User: The target is a SpoVT-AbrB domain-containing protein from a Desulfurococcaceae archaeon.

Target sequence: MGWLTINSFRTVVRVDGKGRITLPLYIRRELGIEEFSSVELIVDQVRRELVIRPITSSGEYLMNLEVQLESPEKVSELVNLIVESGSELKIINCIPNPSKCLVSVSVADSTAGERLVEALSSKGFSVKVVEE

Starting minibinder: EPKYFPIKISLLKKFKVRYIKDTPDISAAIVDFKGRVILYLLDKDTGFLQIIAFPKEEVNIEELAKSLGMKPVEVKQ

Computed backbone of the complex, before any changes:
């Protein structure tokens, strides 16, 4: 009880040929990391460690948008509009065919979130606010 | 089936492209835009594109580029 159960807090995973690792299911459940969600990767160069954190912001609204792109070339315009809106872009994950992106942003409040959605829609992006 | 998100300087022209990498497996770019360091990562096998934004004060752009084996973008002249 009083001292560390080391096996419950560490494991070994392999990095594949593309630099990917698999987060084991029990770790994902413990940290609240859902399928298709995004995480923040924080490098500590001094300790040579990688910290993985779920994307959350205390006192802010984290917002997830599903954005359909007319073509893959529109992704740069998407990034530009989000950054210019003043929203805090965290991460975008895109798949091709059809070209679709899951965008994670932090906004000051729900009104700012609505303005972002309106701005993207007015530029022709098909945008949905998604849970998680 | 080909999977492609373009990571080209011409398509990132509103961003100041600082570093780039293009191998058969990966295309990557680091741009500097409005106080953000933005990393683009394209997996060429899957076509998956990840774009990660960092506050400029939370990341050392040169160390990020070095850790990813990226090259500075040459000056256009």

Reply: All structures and binding effects here are model predictions, not experimental findings.

User: What do R36N and L49F do? Binder R36 rests against target E88, while L49 touches target V75 and makes backbone hydrogen bonds with C94.

Reply: The variant underperforms the starting design in silico. N36 only grazes target V83, F49 adds side-chain contact with C94, and the binder repositions. Losing a positive charge beside E88 or crowding position 49 could be responsible.

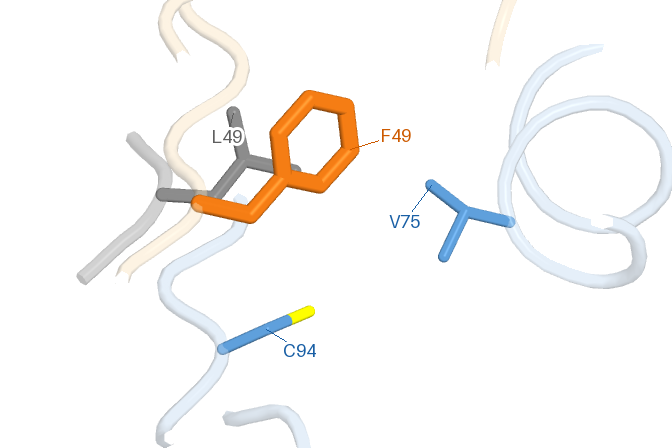
L49F beside target V75 and C94, with the old side chain gray, the new one orange and target residues blue. These views use one predicted model apiece and draw its polar contacts as dashes; the discussion ignores those that don't recur across predictions.

User: What about Y4N, I38F, G47I and L49W? Y4 brushes target P96, I38 brushes V79, G47 skims C94 and P96, and L49 meets V75 and C94.

Reply: This underperforms by a wide margin in silico. N4 loses contact, while F38 lies against target V79 and L89, I47 against P96, and W49 additionally reaches L69 and C101. However, the binder moves, and its F5 leaves target P72 and V75. The added bulk may displace existing contacts.

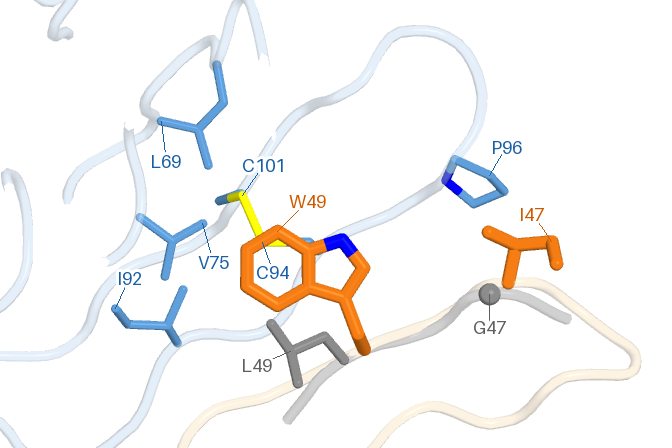
L49W and G47I among target L69, V75, C94, P96 and C101.

User: And D43E with E63N? Neither original residue has a lasting target contact.

Reply: In silico, it matches the starting design. E43 stays clear and N63 just brushes target Q45, so both probably lie too far out to matter.

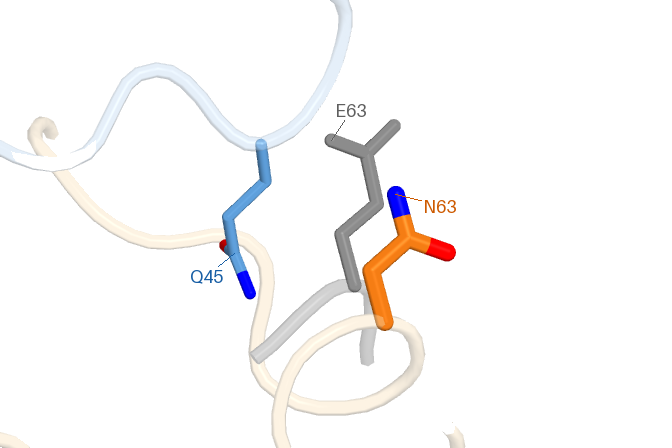
E63N near target Q45.

User: How about L11N and Q50R? L11's backbone hydrogen-bonds to target S76, and Q50 touches I91 and hydrogen-bonds to N93.

Reply: Computed performance is about level, so the starting design stays. N11 keeps the backbone bond. In a shifted arrangement, R50 trades the glutamine's contacts for a salt bridge to target E30, perhaps an even exchange.

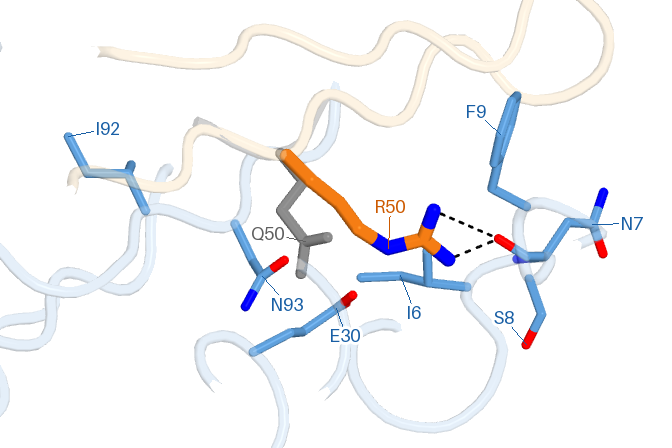
Q50R near target E30, I92 and N93, with the old binder laid onto the new pose.

User: What happens with L11E and Y40W? L11 has that S76 bond, and Y40 only grazes target V79.

Reply: The pair outperforms the start in silico and becomes the current lead. E11 makes no lasting contact, but W40 settles against S76 and V79 on the target's helix. Its broader ring plausibly covers that surface better, though neither replacement is tested alone.

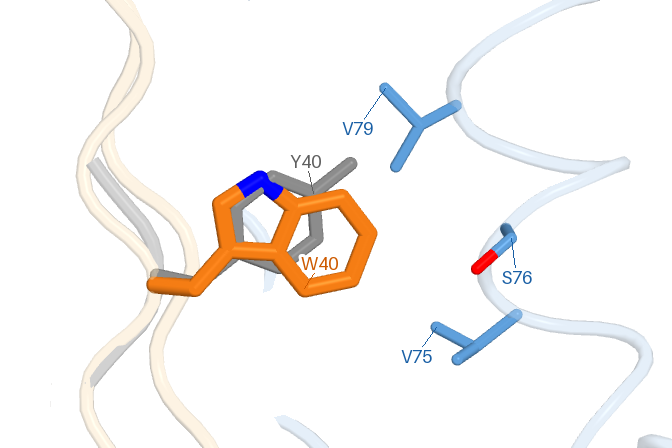
Y40W beside target V75, S76 and V79.

User: What of E1G and E58D? E1 touches target N97, while E58 has no regular partner.

Reply: The variant ties with the current lead in silico and is not kept. Neither new residue engages the target, suggesting that the N97 contact at the binder's tip is dispensable.

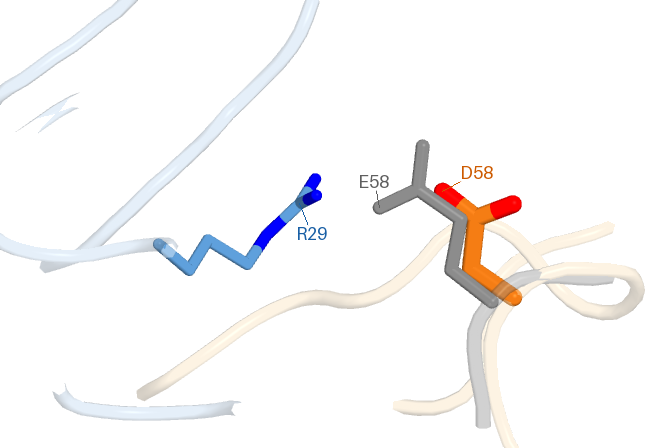
E58D near target R29, with the old binder laid onto the new pose.

User: What about D25N, S27K, D43N and F48I? Only F48 has a consistent contact, with target I95.

Reply: Together they outperform the current lead in silico and are carried forward. I48 lightly touches target N93, C94 and I95, and the others remain off the interface. Binder F5 gains target S99, while E11 now lies against the like-charged E73. The contacts offer no clear explanation, though added positive charge might suit the acidic residues around this site.

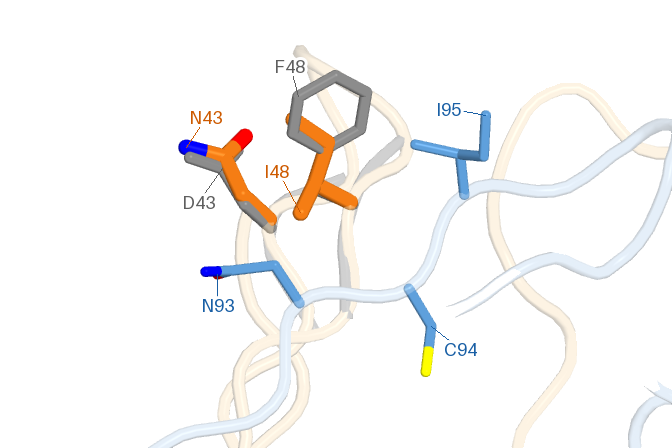
F48I and D43N, shown with target N93, C94 and I95.

User: And I7L with E11F? I7 grazes target V75, and E11 sits against E73 with its backbone bonded to S76.

Reply: In silico this outperforms the current lead and takes its place. L7 has no lasting contact and binder L49 leaves target V75, but F11 lies across P72 and E73. Exchanging charge repulsion for a ring against proline is a likely benefit, although L7's share is unknown.

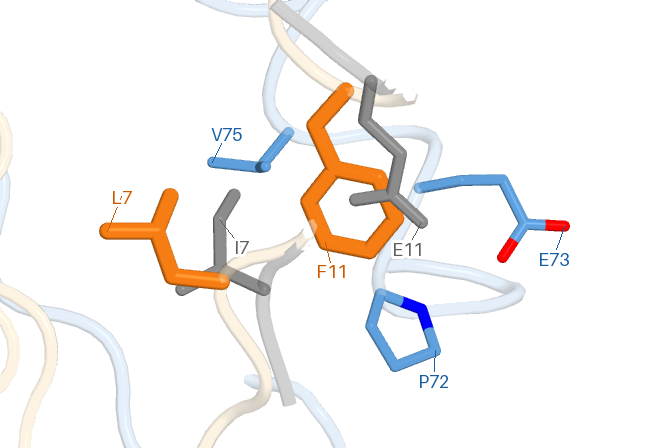
E11F and I7L by target P72, E73 and V75, with the old binder laid onto the new pose.

User: How do F5Y and F11K fare? F5 nestles among target L69, P72, V75, C94, I95, P96 and S99, and F11 covers P72 and E73.

Reply: They underperform heavily in silico. Y5 keeps those neighbors and hydrogen-bonds to S99, while K11 forms a salt bridge with E73 but leaves P72. Binder P2 also loses its backbone bond to target N97. The new polar bonds may not repay burying a hydroxyl in a greasy pocket and removing the ring from P72.

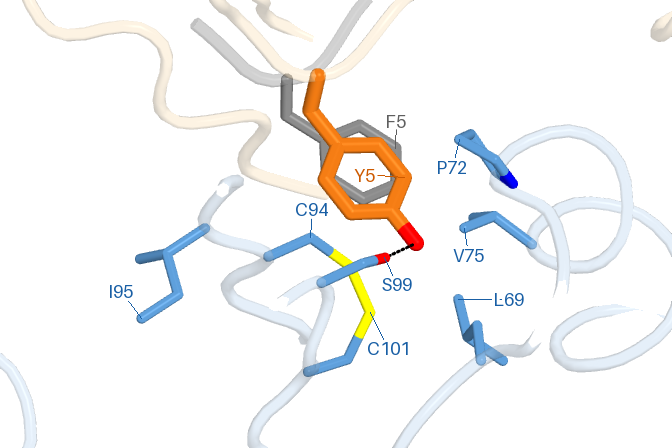
F5Y among target L69, P72, V75, C94, I95 and S99.

User: What about K3A and L39I? K3 skims target P96, and L39 has no stable contact.

Reply: The result underperforms the current lead in silico. A3 brushes target P96 and N97, and I39 stays clear. The binder shifts and loses its P2 bond to N97, which may contribute, but these small contact changes explain little.

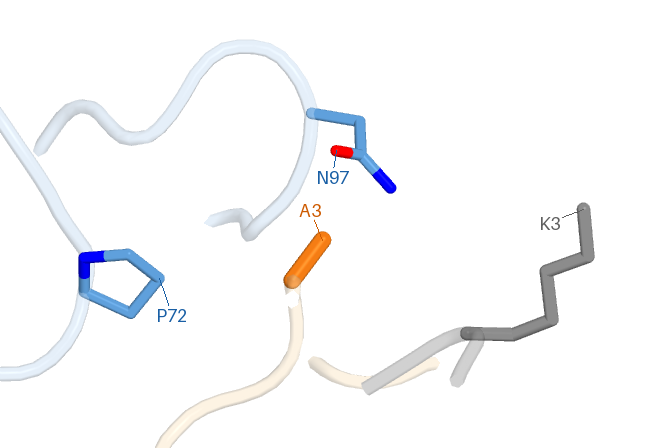
K3A near target P72 and N97, with the old binder laid onto the new pose.

User: And A53I with E58F? A53 touches target L89 and pairs its backbone with K90, while E58 is free of the target.

Reply: In silico, the combination underperforms. I53 keeps the backbone pairing but leans on V83 and K90 instead of L89, and F58 finds no partner. Binder K14 gains a salt bridge to target E77, while K34 loses packing against E84. Isoleucine may be too large here, or an exposed phenylalanine may be costly.

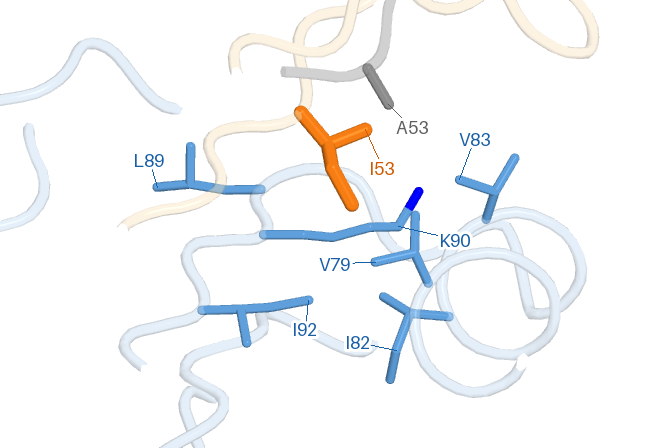
A53I among target V79, V83, L89 and K90.

User: What do F5D, F11Y, E58Y and L64N do? F5 fills its pocket, F11 covers target P72 and E73, and the others make no regular contact.

Reply: This set underperforms in silico. D5 retains only a faint touch on P72, and the binder moves. Y11 keeps the ring contacts and adds a backbone bond to target S76, while Y58 and N64 graze target R53 and R47. Emptying the hydrophobic pocket is the likeliest cost.

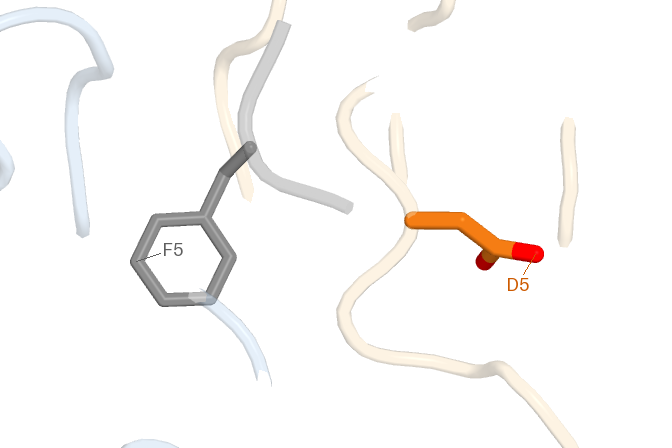
F5D, with the old binder laid onto the new pose and no target residue close enough to draw.

User: How about K34H and G47V? K34 forms a salt bridge with target E84, and G47 skims C94 and P96.

Reply: The variant severely underperforms in silico. No reliable bound arrangement emerges, so new contacts cannot be described. Mostly neutral histidine would give up the charge pairing, and valine may crowd a spot suited to glycine, as isoleucine may have earlier.

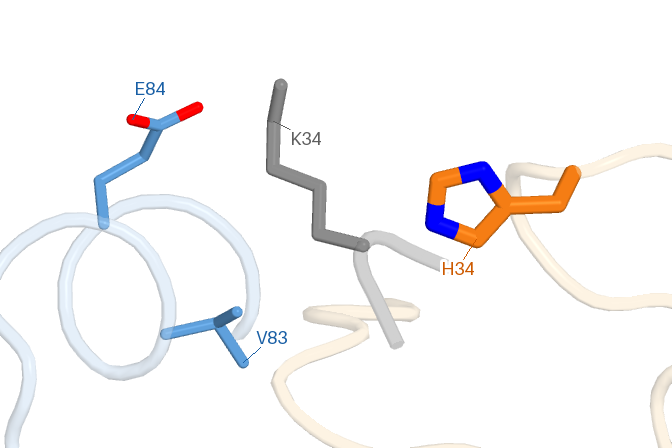
K34H near target V83 and E84, with the variant laid onto the earlier design's pose.

User: And F5V with I52T? F5 occupies the pocket, and I52 rests on target I91.

Reply: Compared with the current lead, it underperforms greatly in silico. The binder shifts, V5 reaches only target P72, and T52 merely brushes K90 and I91. Both smaller side chains probably bury too little hydrophobic surface.

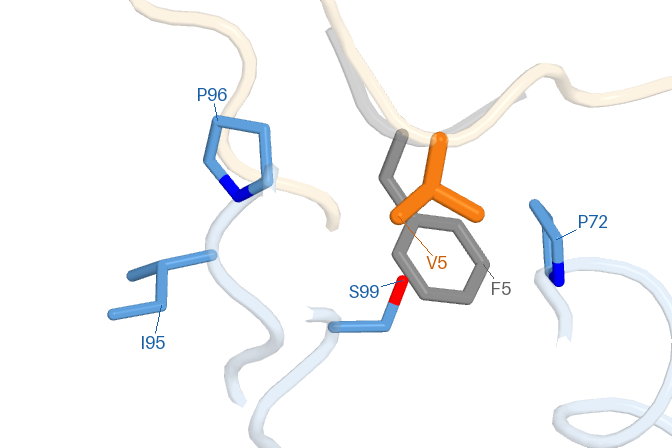
F5V near target P72, I95, P96 and S99, with the old binder laid onto the new pose.

User: What about F33M and I52Q? F33 lies against target N80 and V83, and I52 against I91.

Reply: These underperform in silico. M33 keeps the same partners, but Q52 turns to target Y26 and R29, hydrogen-bonding to Y26's backbone. Binder A53 loses its backbone pairing with target K90, suggesting that the paired strands loosen despite new contacts elsewhere.

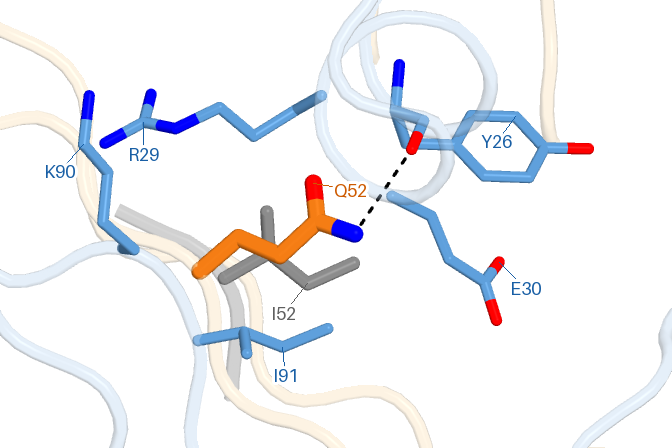
I52Q among target Y26, R29, K90 and I91.

User: How do F5L and K34Y compare? F5 sits in the pocket, and K34 pairs with target E84.

Reply: In silico they underperform sharply. L5 keeps much of the pocket but misses target V75 and S99, and Y34 touches V83 and E84 without a salt bridge. Poorer filling and lost charge pairing could both contribute.

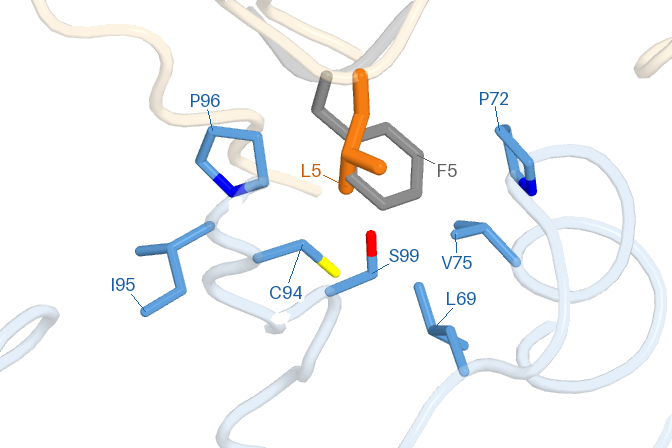
F5L among target L69, P72, V75, C94, I95, P96 and S99.

User: Which design is best overall, and what does this target want?

Reply: The best carries I7L, L11F (by way of glutamate), D25N, S27K, Y40W, D43N and F48I. It far outperforms the start in silico, with a confidently predicted interface.

Final sequence: EPKYFPLKISFLKKFKVRYIKDTPNIKAAIVDFKGRVILWLLNKDTGILQIIAFPKEEVNIEELAKSLGMKPVEVKQ

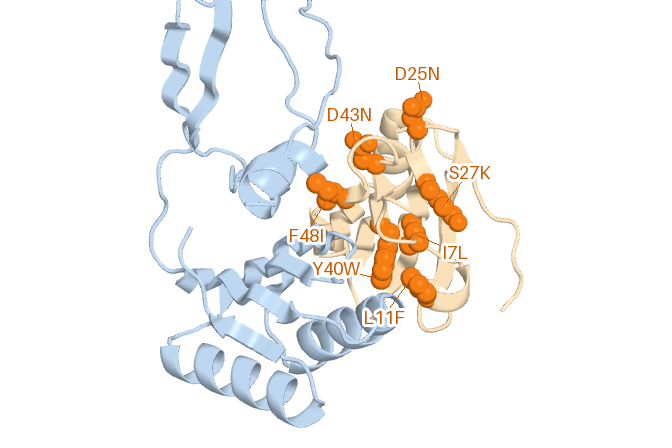
The final complex, with the target pale blue, the binder pale orange and side chains that differ from the start as orange spheres.

Replacements always came in groups, so individual preferences are inferences. The predictions favor a binder strand whose L49, I51 and A53 pair backbones with target C94, I92 and K90, with hydrophobic I52 on target I91 and a small side chain at 53.

They also favor phenylalanine at binder position 5, in the pocket between target P72, V75 and I95, since every variant changing it underperforms. Aromatic binder residues cover the target's helix: F11 at P72 and E73, F15 and W40 at V79, and F33 at V83. Positive binder residues K34 and R36 meet target E84 and E88.

The predictions discourage extra bulk at binder positions 47 and 49, polar residues at 5 and 52, and loss of the charges at 34 and 36. New contacts appear to be a poor trade when they disturb the pocket or the strand pairing.